Student: The target is the DUF7716 domain-containing protein from Vibrio nigripulchritudo: MNAREYFGEPCCLSEWIARCRHADDGGTRWLVFADPSGQTPVQLDTVLFPLLDAAGDLSDEEYDAFENSLNAQEYSYYLSTDQIEDVIHNRDMQKPGGTLDDYVVALNHYFHHDAFLCL

The starting minibinder is: SEEEEIEKAIEKIERMFQEIAEQGKLSADNMREKNRLRFLLFRAINRDDDEALYRVFEMVKELKEEVKRAKEAAQ

Predicted complex (target, then binder):
């Protein structure tokens, strides 16, 4: 099992933010990133890979192998595209006109605290 | 109904994630486990896999207790 076979086309976080602001693709993707330290900061230029739908269709045994491969290659789960969209909308509802830097701060707060950033 | 029970289970899982975060900064290992469990929750929901959902429930509950014990031991 090679977990990267289940990775879709990546882009940096800044592009994911732009896509999620306007995206209506009919499907949610969970994002993963290279995290060899276990504490790699996620920034606007961090490359994030979406997991393909085929990863969701794995049997339990195949998923265990997938996860072992993911961990051995030092990839970590970030957020889903739905979560990114929700964080962006929540931040803008509090204070319109957010920048990419404002969004990355809000996203990382959500990632670490499982709660929206209160401005 | 069964659908109401599933929705309640998901709500309880989400509350447990928030309770875990309220304990303070997580260790790298606990953070990695939390993120893994969030993905497993997402997978269970997308597959309509109730058995997996209840396994995730128990795993999140175990993580919550582990984080609570680690915080108490550090005090």
């Amino acid at each position: 099992m090679n977990a990267r076979e289940y990775f879709g086309e990546p882009c940096c976080l800044s592009e994911w933010i732009a896509r999620c602001r306007h995206a209506d693709d009919g499907g949610t993707r969970w994002l993963v990133f290279a995290d060899p330290s276990g504490q790699t900061p996620v920034q606007l230029d961090t490359v994030l890979f979406p997991l393909l739908d085929a990863a969701g269709d794995l049997s339990d045994e195949e998923y265990d192998a997938f996860e072992n491969s993911l961990n051995a290659q030092e990839y970590s789960y970030y957020l889903s595209t739905d979560q990114i969209e929700d964080v962006i909308h929540n931040r803008d509802m509090q204070k319109p006109g957010g920048t990419l830097d404002d969004y990355v701060v809000a996203l990382n707060h959500y990632f670490h605290h499982d709660a929206f950033l209160c401005l | 109904s069964e659908e109401e029970e599933i929705e309640k289970a998901i709500e309880k899982i989400e509350r447990m994630f928030q309770e875990i975060a309220e304990q303070g900064k997580l260790s790298a290992d606990n953070m990695r486990e939390k993120n893994r469990l969030r993905f497993l929750l997402f997978r269970a929901i997308n597959r309509d896999d109730d058995e997996a959902l209840y396994r995730v429930f128990e795993m999140v509950k175990e993580l919550k207790e582990e984080v609570k014990r680690a915080k108490e031991a550090a005090q």

All structures and binding outcomes here are computed predictions, not measurements.

Binder Lys34 forms a salt bridge with target Asp114 and hydrogen-bonds to the target's Phe111 backbone. Does Lys34Met bind more tightly or more loosely?

Tutor: Far more loosely, the prediction says, with no reliable placement on the target. Methionine has similar length but no charged amino group, which probably costs both bonds. The starting design remains the running best.

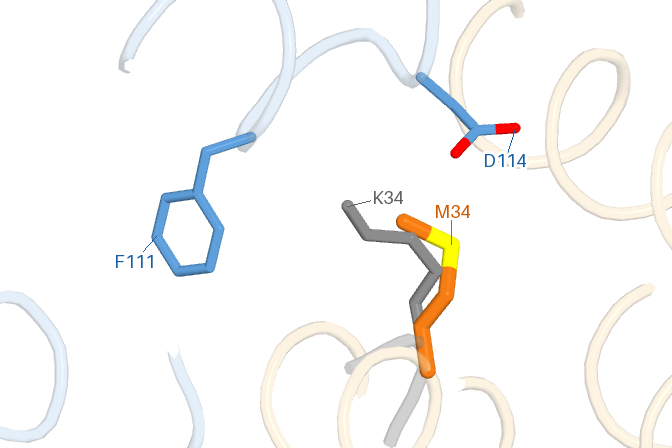
Lys34Met is shown with the old side chain gray, the new one orange, and target Phe111 and Asp114 blue. These views use one predicted model apiece and draw its polar contacts as dashes; the text goes by what most predictions agree on, which may be fewer bonds.

Student: Binder Arg36 and Arg38 pair with target Glu67 and Asp114, respectively, while binder Phe39 nestles among target Trp30, Leu51, Tyr63 and Tyr77. After Arg36His, Arg38His and Phe39Trp, does binding go down?

Tutor: Yes, predicted binding falls sharply, and no dependable complex emerges. Shorter, mostly neutral histidines may forfeit the salt bridges, and tryptophan may crowd its neighbours, but these effects cannot be separated.

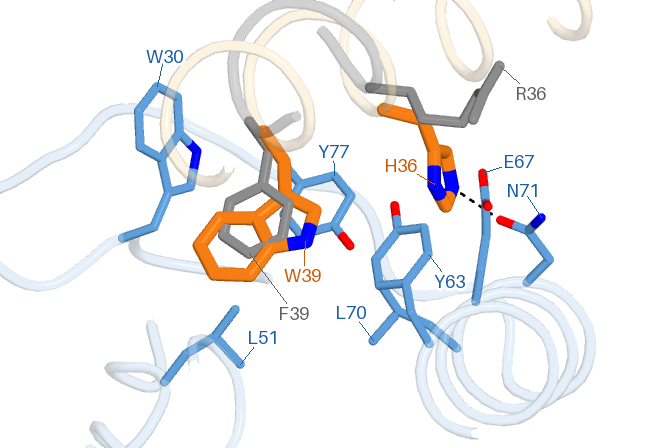
Phe39Trp and Arg36His appear with target Trp30, Tyr63, Glu67 and Tyr77.

Student: Binder Phe17 touches target Asp114, binder Leu40 touches target Tyr63, and binder Arg47 hydrogen-bonds to the target's Leu58 backbone. Would Phe17Tyr, Leu40Ala and Arg47Val give a firmer hold?

Tutor: No, the modelled hold is about the same, so the edits are dropped. Tyr17 keeps its contact, Ala40 and Val47 only graze the target, and binder Arg43 loses its salt bridge to target Asp60. Those interactions seem fairly dispensable.

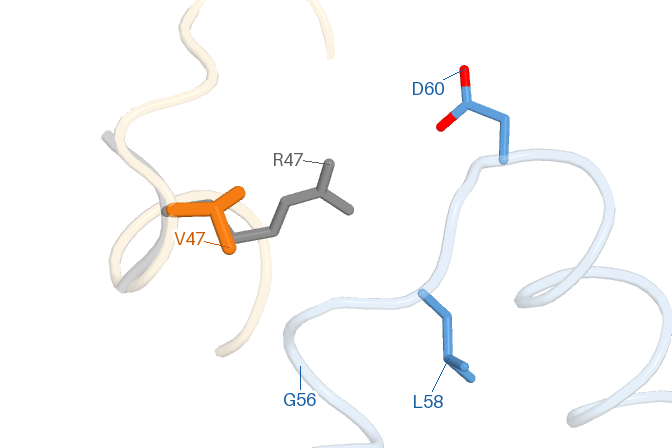
Arg47Val appears with target Gly56, Leu58 and Asp60.

Student: Does Lys34Gly, replacing the lysine bonded to target Phe111 and Asp114, compromise binding?

Tutor: Yes, severely in the prediction, with no trustworthy binding arrangement. Glycine can destabilise helices, but methionine fares badly too, suggesting that the missing amino group matters.

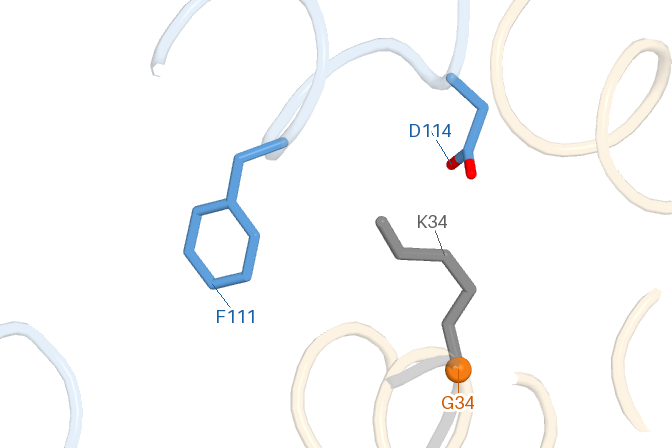
Lys34Gly is overlaid on the earlier design's pose, beside target Phe111 and Asp114.

Student: Binder Arg43 contacts the target's Asp60, Tyr63 and Leu58 backbone. How is recognition affected by Arg43Lys, with Phe17Tyr beside target Asp114 and Leu40Gly beside target Tyr63?

Tutor: Predicted recognition suffers. Tyr17 keeps its contact and Gly40 makes little. Lys43 rests against target Gly56 and Tyr63 without arginine's polar bonds. Since an earlier mutant tolerates losing the salt bridge, the lost backbone bond or glycine's flexibility is a likelier cause.

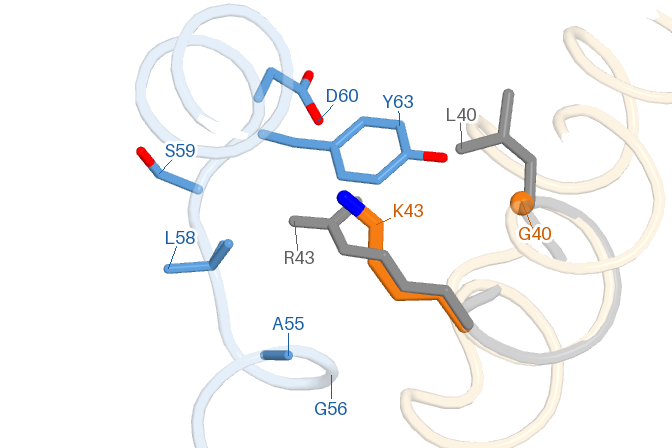
Arg43Lys and Leu40Gly appear with target Gly56, Leu58, Asp60 and Tyr63.

Student: Binder Arg36, Leu40 and Arg47 contact target Glu67, Tyr63 and Leu58, respectively. Is binding tighter or looser with Arg36Asn, Leu40Phe and Arg47His?

Tutor: Looser, as modelled. Asn36 hydrogen-bonds to target Glu67, His47 bonds to the target's Gly56 backbone, and Phe40 only brushes target Tyr63. Losing the charge pair with Glu67 may contribute, despite new hydrogen bonds elsewhere.

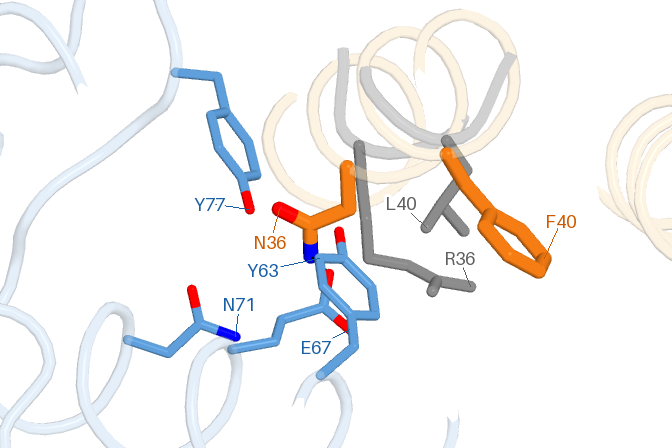
Arg36Asn and Leu40Phe appear with target Tyr63, Glu67 and Tyr77.

Student: Would Phe39Met, replacing the ring among target Trp30, Leu51, Tyr63 and Tyr77, hold more firmly?

Tutor: No, it is predicted to hold about as firmly, so Phe39 stays. Methionine loses Leu51 but reaches the aromatic residues, suggesting that a flexible hydrophobic side chain suffices.

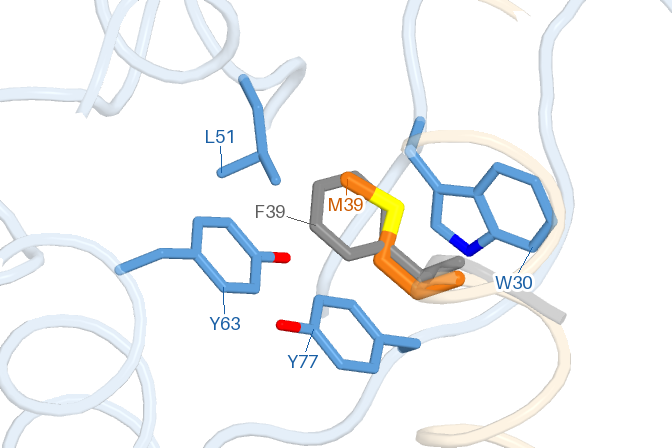
Phe39Met appears with target Trp30, Leu51, Tyr63 and Tyr77.

Student: Ala21, in the binder's first helix, leans against target His113. Does Ala21Gly compromise binding?

Tutor: No, it is a predicted improvement and becomes the running best. The Gly21 backbone hydrogen-bonds to His113, perhaps because removing the methyl group allows a closer approach.

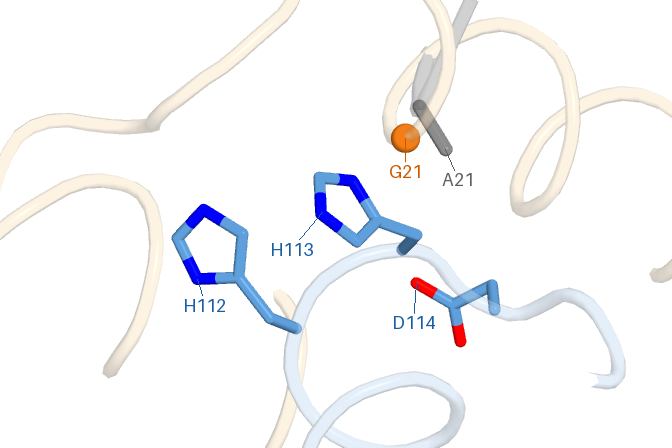
Ala21Gly appears with target His112, His113 and Asp114.

Student: Binder Gln18 skims target His113 and Asp114, binder Lys34 bonds to target Phe111 and Asp114, and binder Arg55 now just grazes target Asp60. What do Gln18Asn, Lys34Tyr and Arg55Tyr do to recognition?

Tutor: Computed recognition suffers greatly. Asn18 and Tyr34 hydrogen-bond to the target backbone at His113 and Asp114, respectively, while Tyr55 has no lasting contact. Losing lysine's salt bridge is the likeliest explanation, given the single edits at 34.

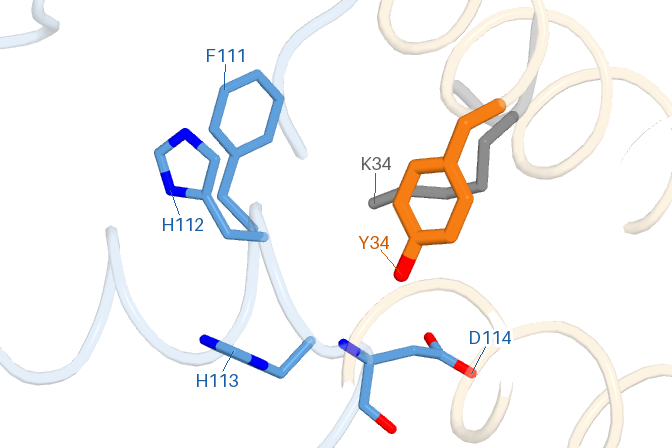
Lys34Tyr appears with target Phe111, His112, His113 and Asp114.

Student: Binder Ala28 touches target Gly38 and Gln39. Does binding go down with Ala28Ser, plus Gln18His at the interface's edge and Phe39Trp in the target's aromatic patch?

Tutor: Yes, predicted binding goes down. His18 remains peripheral, while Ser28 adds a hydrogen bond to target Gln39 and Trp39 adds bonds to target Tyr63 and Tyr77. These contacts don't explain the decline.

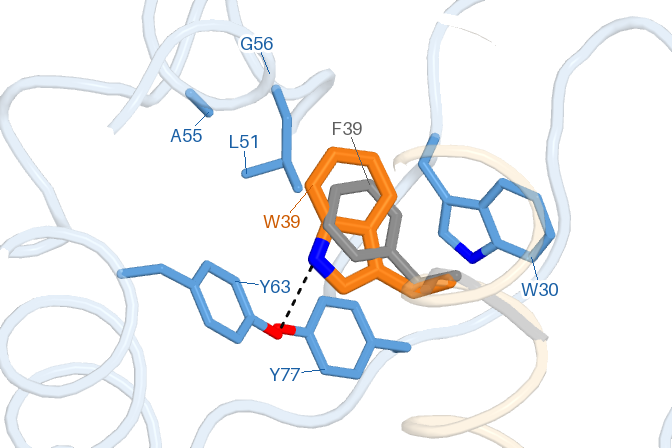
Phe39Trp appears with target Trp30, Leu51, Tyr63 and Tyr77.

Student: Binder Met16 has no stable target contact, binder Met31 touches target Phe111 and His112, and binder Arg38 meets target Trp30 and Asp114. Do Met16Leu, Met31Leu and Arg38Lys tighten or loosen binding?

Tutor: They tighten predicted binding, and all three join the running best. Leu16 stays off the interface, Leu31 keeps Phe111, and Lys38 retains Trp30 and the salt bridge while also packing against Asp114. Lysine may fit more snugly, but no edit is isolated. The gain comes despite binder Asp49 nearing the like-charged target Asp60.

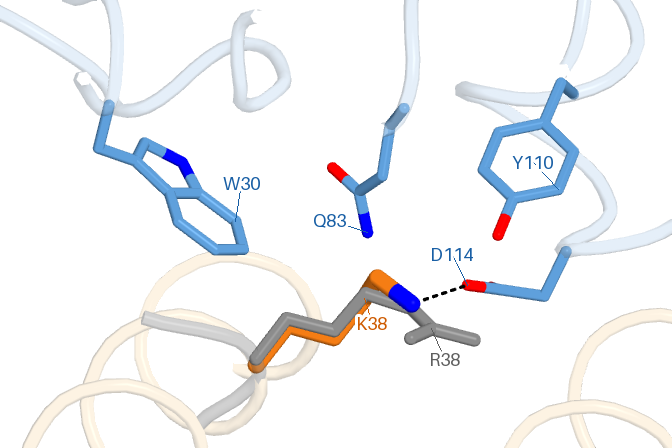
Arg38Lys appears with target Trp30, Gln83, Tyr110 and Asp114.

Student: Binder Asn35 rests against target Phe111. After Asn35Tyr, does binding fall?

Tutor: Yes, it is expected to fall. Tyr35 adds contacts with the target's Tyr77, Leu79 and Phe111 backbone, but binder Phe17 and Lys38 lose packing against target Asp114, and binder Ala28 loses target Gly38. The bulky ring may push its neighbours out of position.

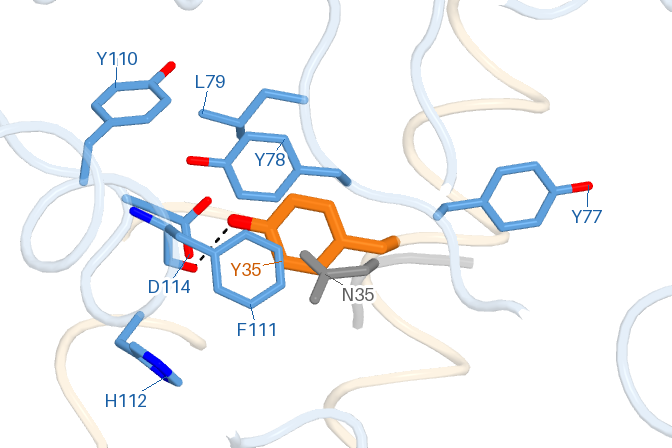
Asn35Tyr appears with target Tyr77, Leu79 and Phe111.

Student: Binder Ala28 sits against target Gly38 and Gln39, and binder Asn35 and Leu40 against target Phe111 and Tyr63, respectively. Would Ala28Thr, Asn35Tyr and Leu40Phe hold more firmly?

Tutor: No, far less firmly in the prediction. Thr28 hydrogen-bonds to target Gln39, Tyr35 contacts target Leu79 and Phe111, and Phe40 keeps Tyr63. However, binder Gly21 loses its hydrogen bond, and packing against target Asp114 again diminishes. Added bulk probably disturbs the fit.

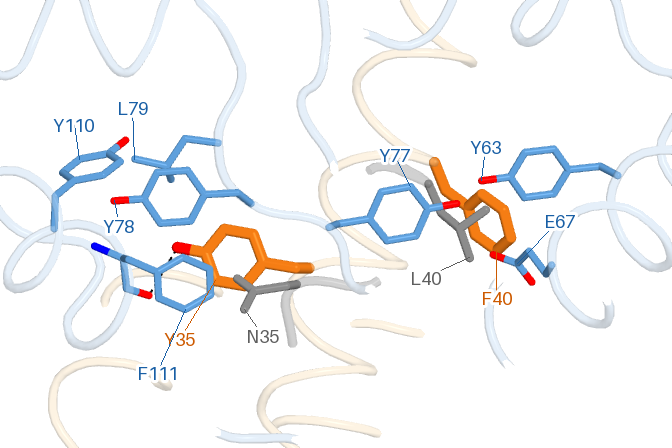
Asn35Tyr and Leu40Phe appear with target Tyr63, Leu79 and Phe111.

Student: Binder Gln18 skims the target, binder Lys38 meets target Trp30 and Asp114, and binder Glu58 has no persistent contact. Do Gln18Arg, Lys38Arg and Glu58Asp compromise binding?

Tutor: No, this mutant is predicted to match the running best, which stays. Contacts are essentially unchanged, suggesting that either positive residue serves at 38.

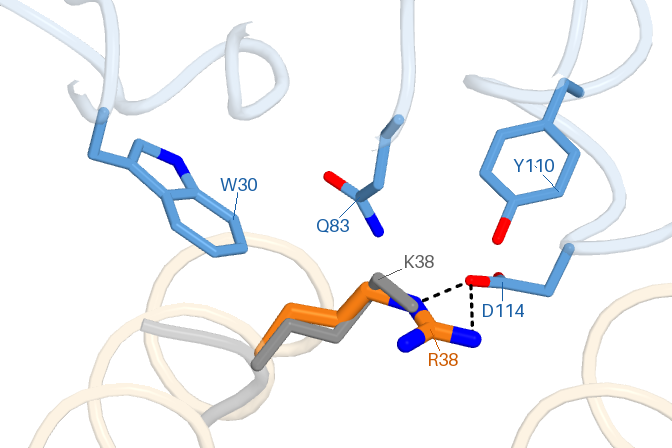
Lys38Arg appears with target Trp30, Gln83, Tyr110 and Asp114.

Student: How does recognition respond to Gln18Arg at the edge, Asn35Ala against target Phe111, and Lys68Arg, off the interface in the binder's third helix?

Tutor: Predicted recognition improves, making this the running best. Ala35 touches target Tyr77 and Phe111, and binder Lys34 gains a hydrogen bond to the target's His112 backbone. Arg18 and Arg68 add no contacts, so alanine's small size and preference for helices are plausible causes, though it is not tested alone.

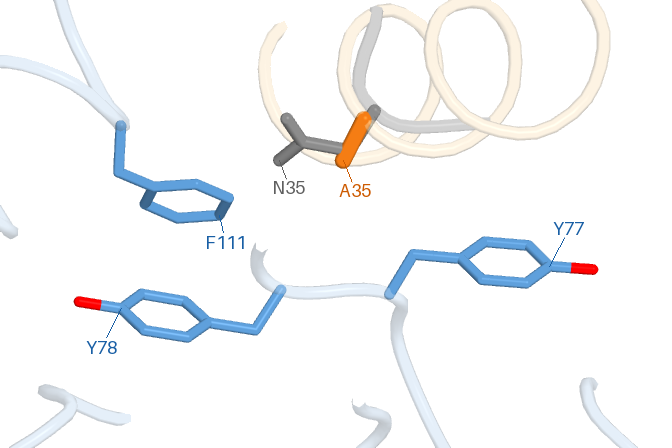
Asn35Ala appears with target Tyr77, Tyr78 and Phe111.

Student: Binder Glu7 lacks a lasting contact, binder Phe17 touches target Asp114, and binder Arg32 bonds to target Asp35 and Ser76. Is binding tighter or looser with Glu7Gln, Phe17Trp and Arg32Lys?

Tutor: Looser, by prediction. Gln7 stays clear and Trp17 keeps Asp114, but Lys32 loses arginine's salt bridge and hydrogen bond, and binder Ala28 and Lys38 lose some packing. Lysine's shorter reach or tryptophan's bulk could be responsible.

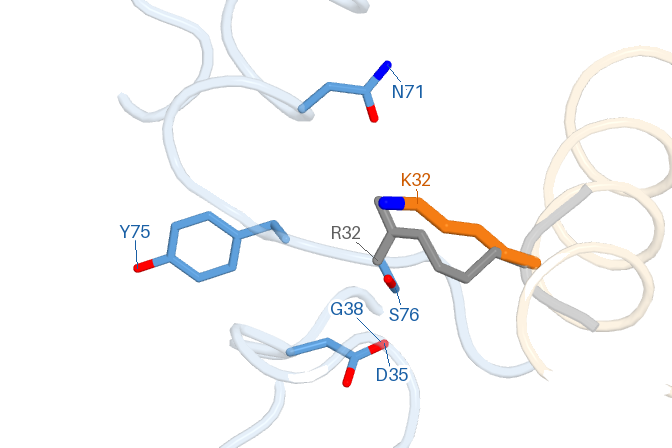
Arg32Lys appears with target Asp35, Asn71, Tyr75 and Ser76.

Student: Which design is best overall?

Tutor: The one carrying Met16Leu, Gln18Arg, Ala21Gly, Met31Leu, Asn35Ala, Arg38Lys and Lys68Arg. It has a confidently modelled interface and is predicted to bind far better than the start: SEEEEIEKAIEKIERLFREIGEQGKLSADNLREKARLKFLLFRAINRDDDEALYRVFEMVKELKEEVRRAKEAAQ

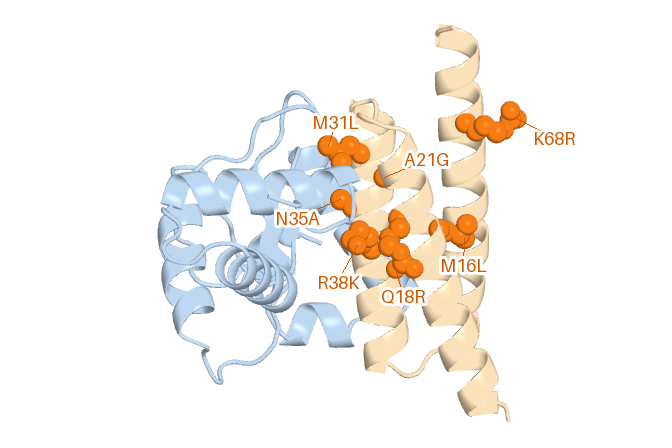
The final complex shows the target pale blue, the binder pale orange, and side chains that differ from the start as orange spheres.

Student: What does this target want from a binder?

Tutor: The predictions favor a second helix that offers positive charges to the target's acidic residues and hydrophobic groups to its aromatic ones. Binder Lys34, bonded to target Asp114 and the nearby backbone, is the clearest requirement. Position 38 takes lysine or arginine, and 39 takes phenylalanine or methionine. Arginines at binder positions 32, 36 and 43 look worth keeping, though that evidence comes from combined edits, while 40 and 47 seem more forgiving.

The predictions also favor small binder residues where the proteins meet closely: glycine at 21 and probably alanine at 35. They argue against replacing Lys34, against tyrosine at 35 and, less certainly, against tryptophan at 39, even when the larger side chain adds hydrogen bonds.